# Designing a minibinder against a bacterial acetyltransferase

The target is a bacterial acetyltransferase, with this sequence: MKLIFEPLRSTMERAAFACGEPALDAYLHRQARQDMDRAFATVIAACAYTDPEKIVGYYTLNAASIPLTDIPEDARRKMPRYSSIPAVCLGRLAVSREHQGKHMGTLLLIDALARSCRTELAWAVFFVEAKHDRAGDFYRKMMFQPFQDRPNSFWMHRKQAEAIVAKLRG

The starting minibinder is: SRVVDAAELEAQAELVILMMKNNPDTDLLEKLMKLLNSDDEDIRRRATDFFFRARREFEREHGPDAINDLKAFRRFLNRALREEFQ

The predicted pose of the binder on its target:
């Protein structure tokens, strides 16, 4: 299957999207376009090349900052001692039900990392909040680390994201 | 944005994860990674097909949940690559 990853377009079939998480479905249906228009989030949809209006999955990115104290001490020693760290947040990641169990979440995450590495804005940490334990297991497998005292939140240093992206074609 | 082949990207991403742990047995994995990233579409297709054949064979021998044992799959893939590359 050929996929296209691009900013959410008004012609994409948002109302038909169902991943089975009510908050994620509702967000795409009713809030995502508004967040893009107001520059509160970048919303990227994955669509099949042969059906470019049907959404297979989506994710959101937004600028954020992280308190330095959220970073584990061993990693913190390698960072400047500013009180806040510039960051990119993966706010949402959702896969339609018919494409779940096919590693689509990995493809969405890889596109998000690559897109974040192409920005000219500085960021040192890419992070996500896992909504449940299985999501946490996914991010650990994908080389993410937990924050200090934030067991459901995970982060990756920019250098690690760049190393992953550099090994990929493109 | 870009048009991507989902199977090619999946194979590439999964192989990157297998390589990222500072494992001393990465030489053959690096060769496979170069093939998966080739500019030649036929080379990419054959490398992608090899990767998924190896994964299916591993899962058939050890069960579908065994793929989550990254060390075991890495060892299996290295053996399959030795036979393929001699």
């Amino acid at each position: 299957m050929k996929l296209i990853f691009e900013p959410l377009r008004s012609t994409m079939e948002r109302a038909a999207f169902a991943c089975g998480e009510p908050a994620l479905d509702a967000y795409l249906h009713r809030q995502a376009r508004q967040d893009m228009d107001r520059a509160f989030a970048t919303v990227i949809a994955a669509c099949a090349y042969t059906d470019p209006e049907k959404i297979v999955g989506y994710y959101t990115l937004n600028a954020a900052s992280i308190p330095l104290t959220d970073i584990p001490e061993d990693a913190r020693r390698k960072m400047p001692r500013y009180s806040s760290i510039p960051a990119v947040c993966l706010g949402r990641l959702a896969v339609s039900r018919e494409h779940q169990g096919k590693h689509m979440g990995t493809l969405l995450l890889i596109d998000a990392l690559a897109r974040s590495c192409r920005t000219e804005l500085a960021w040192a940490v890419f992070f996500v909040e896992a909504k449940h334990d299985r999501a946490g297991d996914f991010y650990r497998k994908m080389m993410f680390q937990p924050f200090q005292d934030r067991p459901n939140s995970f982060w990756m240093h920019r250098k690690q994201a760049e190393a992953i992206v550099a090994k990929l074609r493109g | 944005s870009r048009v991507v082949d989902a199977a090619e990207l999946e194979a590439q991403a999964e192989l990157v994860i297998l390589m990222m742990k500072n494992n001393p047995d990465t030489d053959l994995l690096e060769k496979l990674m170069k093939l998966l990233n080739s500019d030649d579409e036929d080379i990419r297709r054959r490398a992608t097909d090899f990767f998924f054949r190896a994964r299916r064979e591993f899962e058939r021998e050890h069960g579908p949940d065994a793929i989550n044992d990254l060390k075991a799959f890495r060892r299996f893939l290295n053996r399959a690559l030795r036979e393929e590359f001699q």

All structures and binding effects here are model predictions, and experiments might show something different.

1. If valine 3 is mutated to phenylalanine, the target is predicted to find the binder a looser partner. Val3, in the binder's first strand, rests against target Lys2 and Tyr49. The ring keeps Tyr49 but trades Lys2 for Ile4. Binder Arg55 gains a hydrogen bond to target His103, while binder Val4 loses its packing on target Leu3, and binder Ser38 and Asp39 let go of target Arg169. The extra bulk may disturb how the binder sits, so the starting sequence remains the working design.

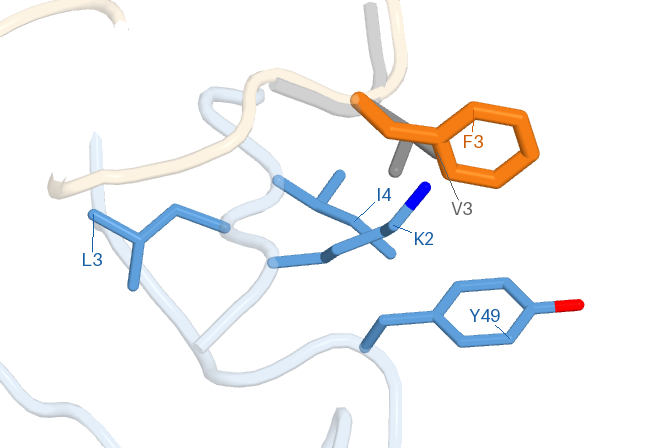
Valine 3 to phenylalanine beside target Lys2, Leu3, Ile4 and Tyr49, with the old side chain gray, the new one orange and the target's residues blue. These views use one predicted model apiece and draw its polar contacts as dashes; the text counts only contacts that most of the models share.

2. With methionine 19 changed to isoleucine, the binder is expected to hold the target more firmly. Met19, in the first helix, lies against target Lys167, which the shorter isoleucine only grazes. The contacts do not explain the gain, although a less flexible side chain may help. Ile19 joins the working design.

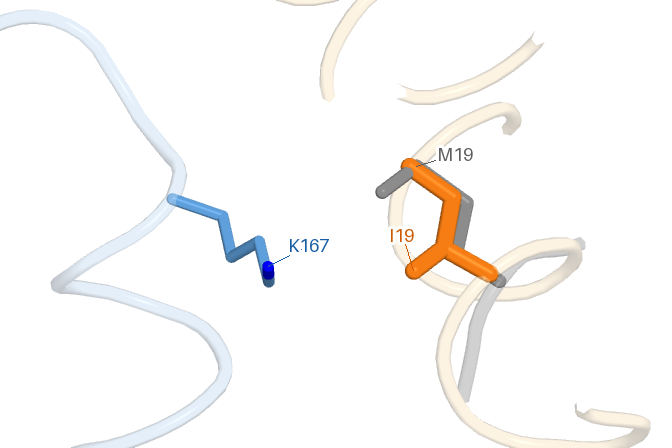
Methionine 19 to isoleucine, with target Lys167.

3. Relative to the working design, valine 4 to leucine is predicted to bind worse. Either residue makes a backbone hydrogen bond to target Leu3 and packs against target Phe5, and the variant even adds a salt bridge from binder Asp5 to target Lys2. With no contact lost, my guess is that beta-branched valine simply suits a strand better. Val4 stays.

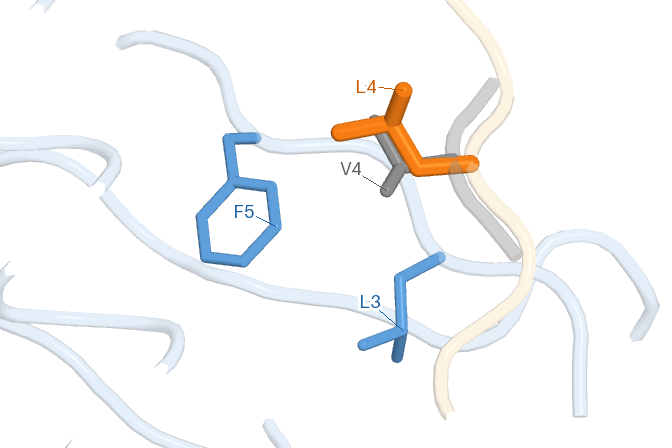
Valine 4 to leucine, with target Leu3 and Phe5.

4. If alanine 13 becomes tyrosine, the target is expected to find the binder a far looser partner. Ala13 puts a methyl group from the first helix against target Ile110. Tyrosine also reaches target Thr106, Met142 and Ile164, and hydrogen-bonds to the Met142 backbone. Despite these additions, the ring probably crowds a spot where the helix needs to lie close. Ala13 stays.

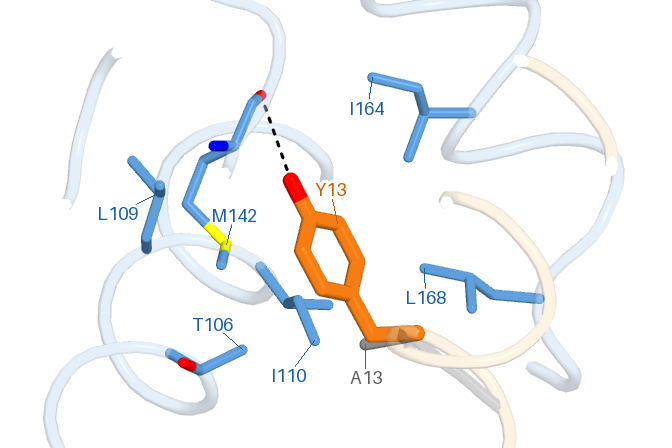
Alanine 13 to tyrosine among target Thr106, Leu109, Ile110, Met142, Ile164 and Leu168.

5. With leucine 9 to glutamate, valine 16 to tryptophan and asparagine 68 to arginine, the modelled hold is far weaker. In the working design, Leu9 packs against target Leu107 and Ile110, Val16 against target Ile164 and Lys167, and the loop residue Asn68 brushes target Lys141. The variant cannot be placed reliably on the target. Charge on a greasy patch or bulk in a close fit could be responsible, but the mutations cannot be separated, and none is kept.

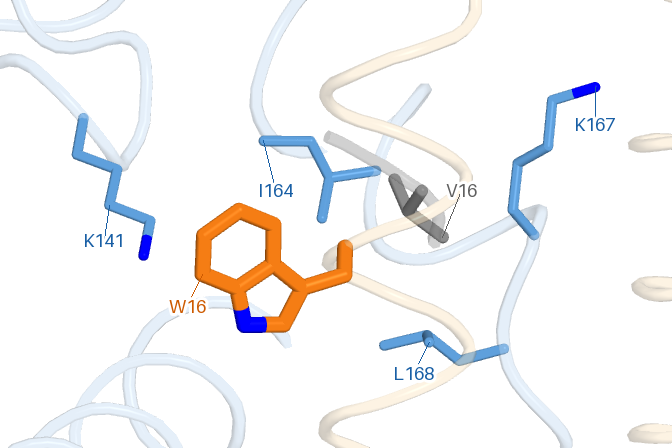
Valine 16 to tryptophan, laid onto the earlier design's pose, with target Lys141, Ile164, Lys167 and Leu168.

6. Relative to the working design, glutamate 10 to lysine is predicted to bind far worse. Glu10, in the first helix, lies against target His103 and hydrogen-bonds to it, whereas the lysine variant has no dependable binding position. A positive charge may be unwelcome beside His103 and the adjacent target Lys102. The mutation is dropped.

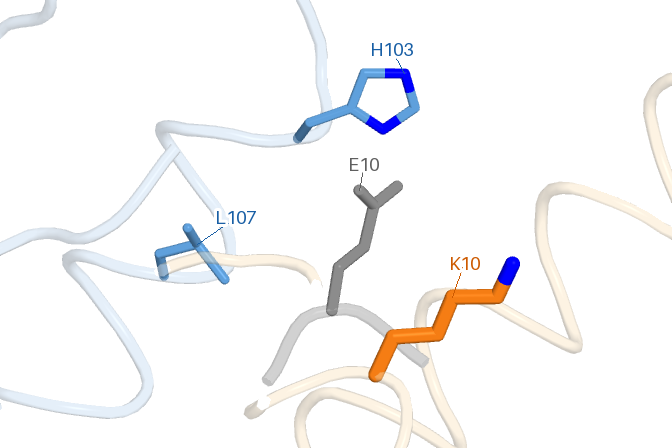
Glutamate 10 to lysine, laid onto the earlier design's pose, with target His103 and Leu107.

7. If arginine 55 is replaced by threonine, the target is expected to find the binder a much looser partner. Arg55, in the third helix, sits near target Lys102, so removing it ought to relieve a repulsion. Instead the docking becomes uncertain, which that contact does not explain. Threonine may be a poorer fit for the binder's own helix. Arg55 stays.

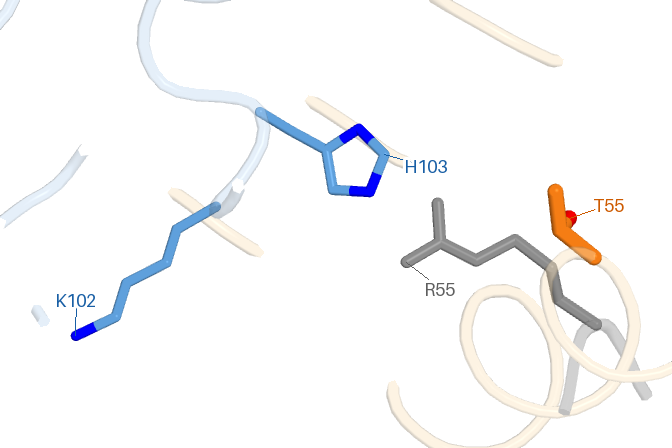
Arginine 55 to threonine, with target Lys102 and His103.

8. With asparagine 37 changed to tryptophan, the binder's computed grip is far weaker. Asn37, in the second helix, hydrogen-bonds to the backbone of target Lys167 and Arg169. Tryptophan keeps the Lys167 bond and spreads over target Leu168, Arg169 and Gly170, but the Arg169 bond goes, as does the contact between binder Arg44 and that arginine. A compact amide seems better matched to this exposed backbone, and Asn37 stays.

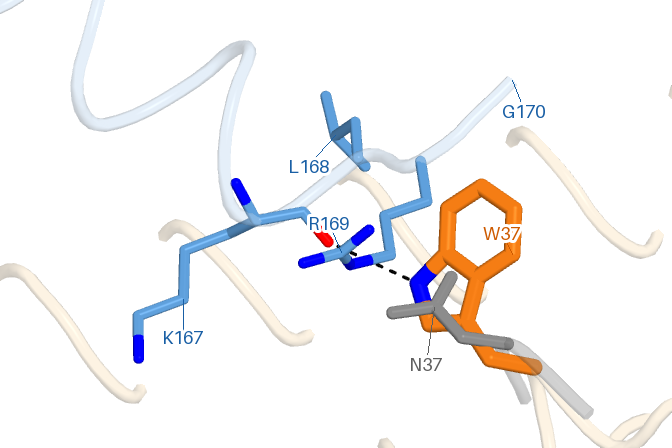
Asparagine 37 to tryptophan, with target Lys167, Leu168, Arg169 and Gly170.

9. Against the working design, methionine 20 to alanine is predicted to bind far worse. Met20 reaches from the first helix into a hydrophobic patch formed by target Met143, Ala163 and Ile164. With alanine there, no convincing complex emerges. A methyl group is presumably too short to fill the space, so Met20 stays.

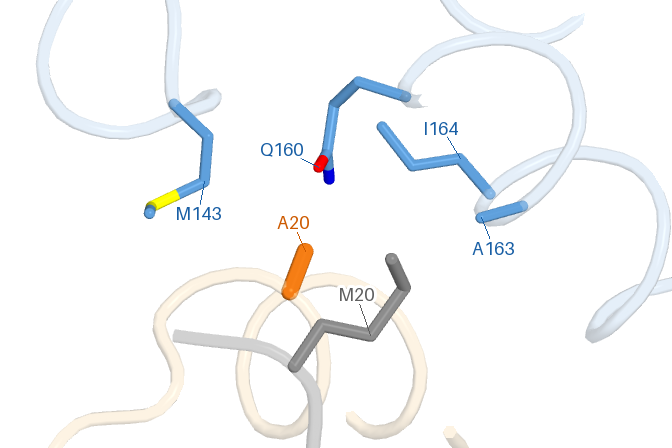
Methionine 20 to alanine, with target Met143, Gln160, Ala163 and Ile164.

10. If arginine 2 to leucine, valine 3 to leucine and glutamate 59 to tryptophan go in together, the predicted partnership is looser. Binder Leu2 still skims target Leu3, Ile4 and Phe5, but no longer Arg169 or Gly170. Binder Leu3 keeps target Lys2 and Tyr49 and loses Ile4. In the third helix, Trp59 gives up the glutamate's salt bridge to target Lys102 and finds nothing lasting in return. Binder Asp5 gains a salt bridge to target Lys2, apparently too little compensation. No single mutation can be blamed, and all three are dropped.

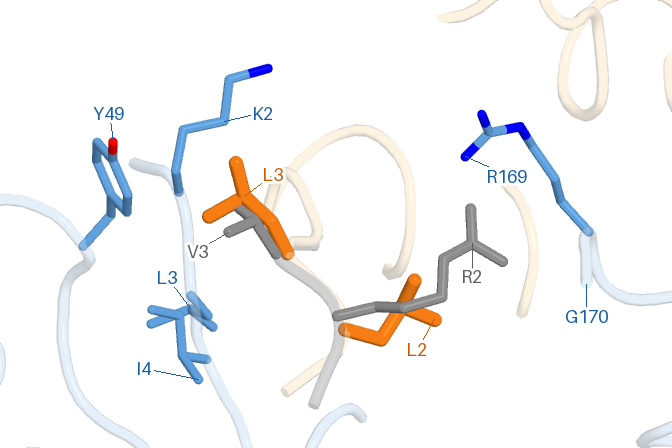
Valine 3 to leucine and arginine 2 to leucine, with target Lys2, Leu3, Ile4, Tyr49, Arg169 and Gly170.

11. With valine 16 changed to arginine, the binder is predicted to hold the target less firmly. Arginine preserves the packing on target Ile164 and Lys167 and adds a hydrogen bond to the backbone of target Ala163. Binder Leu9 and Ile17 also pick up target Leu168 and Ile164, respectively. However, the salt bridge from binder Glu30 to target Lys167 disappears, perhaps because the new positive charge disturbs the lysine. Val16 stays.

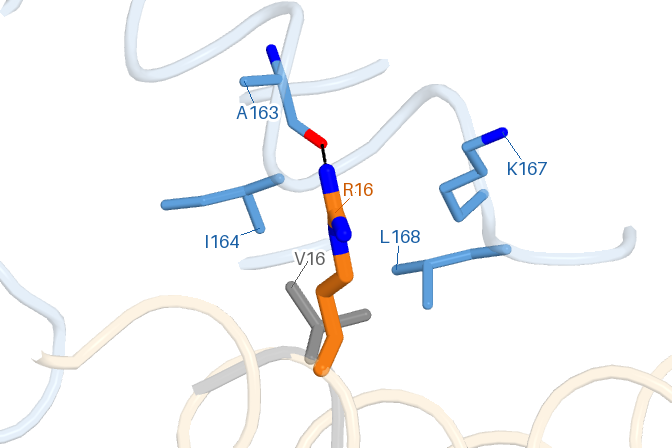
Valine 16 to arginine, with target Ala163, Ile164, Lys167 and Leu168.

12. Relative to the working design, methionine 20 to leucine is expected to bind about the same. Leucine covers target Met143, Ala163 and Ile164 just as methionine does. Taken with the alanine variant, this suggests that the patch needs hydrophobic bulk and has no special need for sulfur. The working design keeps Met20.

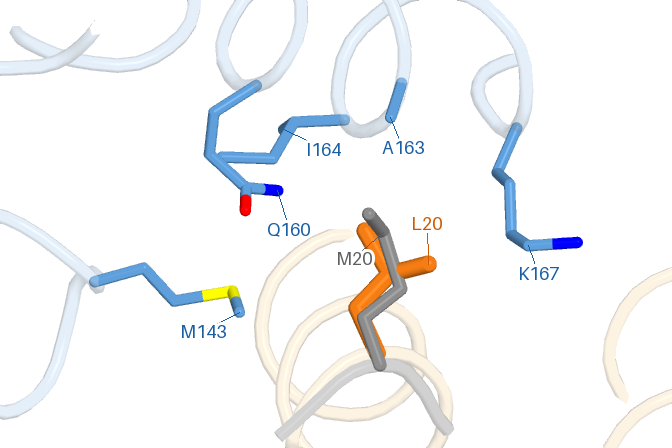
Methionine 20 to leucine, with target Met143, Gln160, Ala163, Ile164 and Lys167.

13. If glutamine 12 to lysine, alanine 13 to glycine and asparagine 37 to arginine are combined, the target is predicted to find the binder a far looser partner. The binder shifts position, and none of the new residues keeps a stable contact. Gone are the light touch of Gln12 on target Leu168 and Arg169, the packing of Ala13 on target Ile110, the Asn37 hydrogen bonds, and the approach of binder Arg44 to target Arg169. Glycine could loosen the helix, and the added positive charges could repel the target's basic tail, but neither effect is isolated. None is kept.

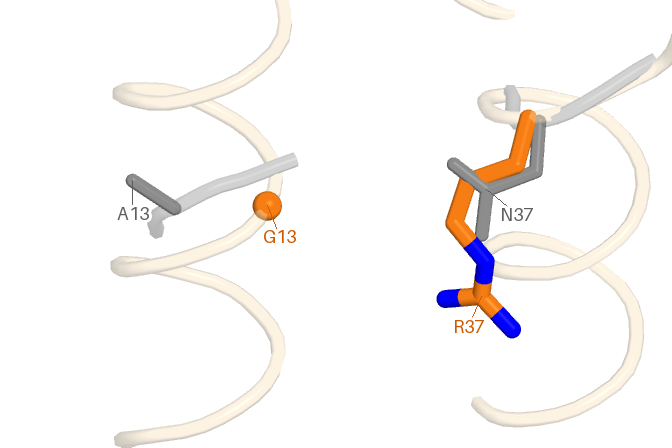
Asparagine 37 to arginine and alanine 13 to glycine, with the old binder laid onto the new pose and no target residue close enough to draw.

14. With leucine 9 to isoleucine, glutamine 12 to leucine and methionine 20 to aspartate, the expected hold is far weaker. The variant has no trustworthy placement, so I cannot say what becomes of Leu9's contacts with target Leu107 and Ile110, or Gln12's with the tail. I suspect Asp20, which would put a short, charged side chain in the hydrophobic patch at target Met143, though the other mutations may contribute. The working design is unchanged.

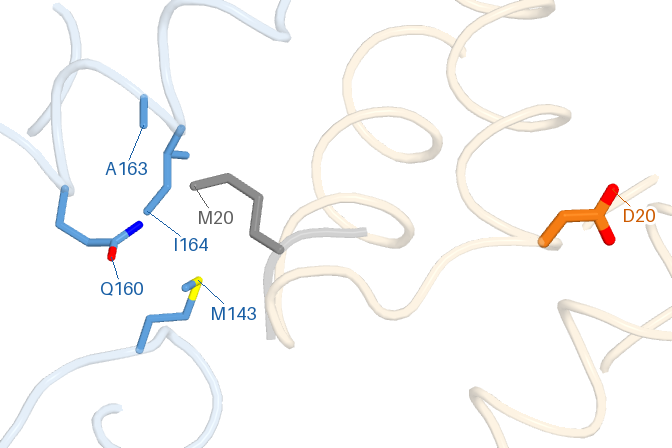
Methionine 20 to aspartate, laid onto the earlier design's pose, with target Met143, Gln160, Ala163 and Ile164.

15. Relative to the working design, glutamate 10 to phenylalanine is predicted to bind better. The hydrogen bond to target His103 is lost, but the ring packs against that histidine and extends to target Thr106. Broader nonpolar contact appears to be worth more here than the bond. This also suggests that lysine's trouble comes from its own charge or shape, since the glutamate is dispensable. Phe10 is carried forward.

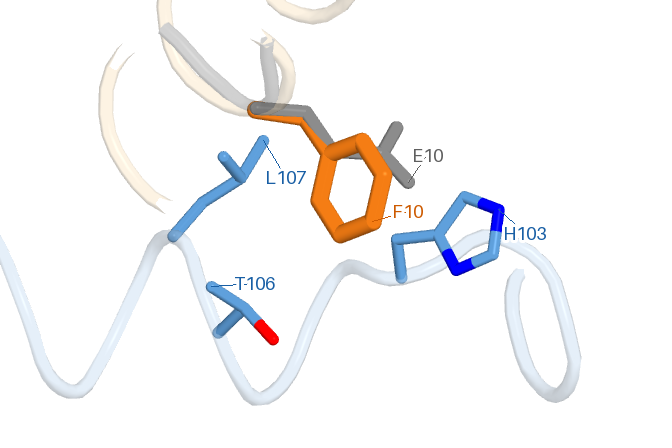
Glutamate 10 to phenylalanine, with target His103, Thr106 and Leu107.

16. If leucine 70 becomes methionine, the target is expected to find the binder an essentially unchanged partner. Leu70, in the fourth helix, leans on target Lys141, and methionine makes only a glancing contact there. That packing seems to contribute little. Leu70 stays.

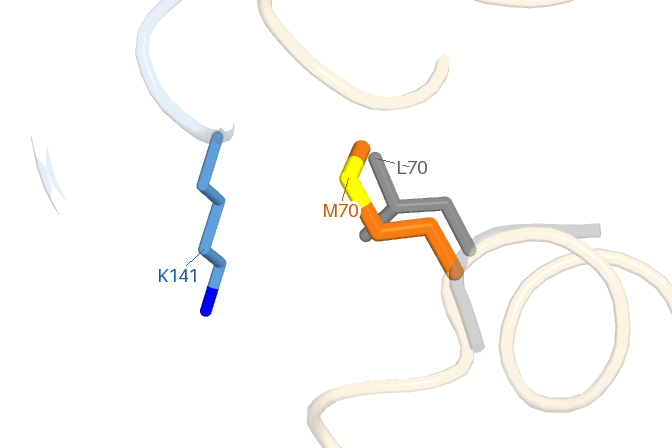
Leucine 70 to methionine, with target Lys141.

17. With aspartate 27 to proline, glutamate 61 to glutamine and isoleucine 67 to threonine, the binder is predicted to hold the target more firmly. Positions 27 and 61, in the second and third helices, make no persistent target contact before or after, and loop position 67 only brushes target Lys141 in either form. The contacts leave the gain unexplained. It may arise within the binder's own fold, and no one mutation can take the credit. All three are kept.

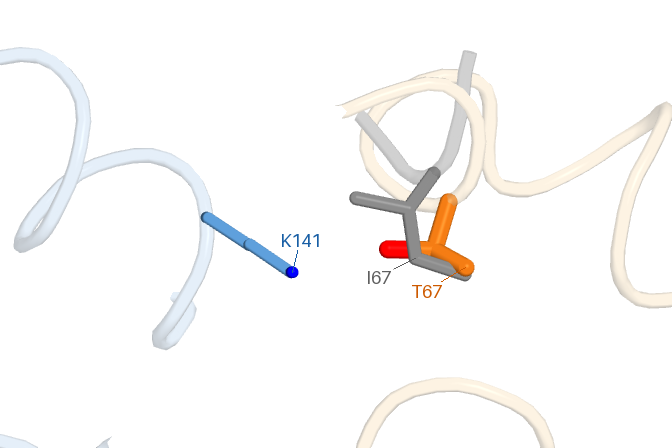
Isoleucine 67 to threonine, with target Lys141.

The best design overall carries methionine 19 to isoleucine, glutamate 10 to phenylalanine, aspartate 27 to proline, glutamate 61 to glutamine and isoleucine 67 to threonine. It is predicted to bind far better than the start, with a confidently modelled interface.

Its sequence is: SRVVDAAELFAQAELVILIMKNNPDTPLLEKLMKLLNSDDEDIRRRATDFFFRARREFERQHGPDATNDLKAFRRFLNRALREEFQ

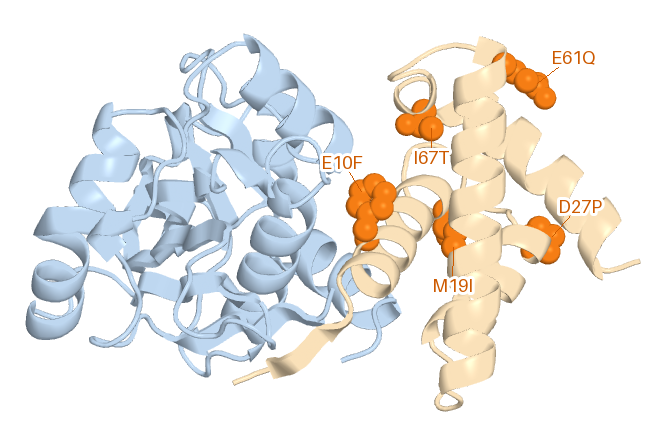
The whole final complex, with the target pale blue, the binder pale orange and the side chains that differ from the start as orange spheres.

Against this target, the predictions favor a binder whose first helix presents closely fitted hydrophobic side chains. That means Leu9 on target Leu107, an aromatic ring at position 10 on target His103 and Thr106, a small alanine at 13 on target Ile110, a compact valine at 16 on target Ile164, and Ile17 on target Met142 and Met143. Position 20 needs the bulk of methionine or leucine to cover target Met143, Ala163 and Ile164. In the binder's strand, which pairs with the backbone of target Leu3, valine is preferred at both 3 and 4.

Polar contacts border this core. Binder Asn37 bonds to the backbone of target Lys167 and Arg169, and binder Glu30 pairs with Lys167. The final model also has untested salt bridges from binder Arg2 to target Asp111 and from binder Glu14 to target Lys141. Binder Arg55 is favored over threonine, although its contacts do not show why.

The predictions argue against large rings at binder positions 3, 13 and 37, positive charge at 10 or 16, and cutting position 20 down to alanine. Extra contacts alone are a poor guide, since several variants gain them and are still predicted to bind worse.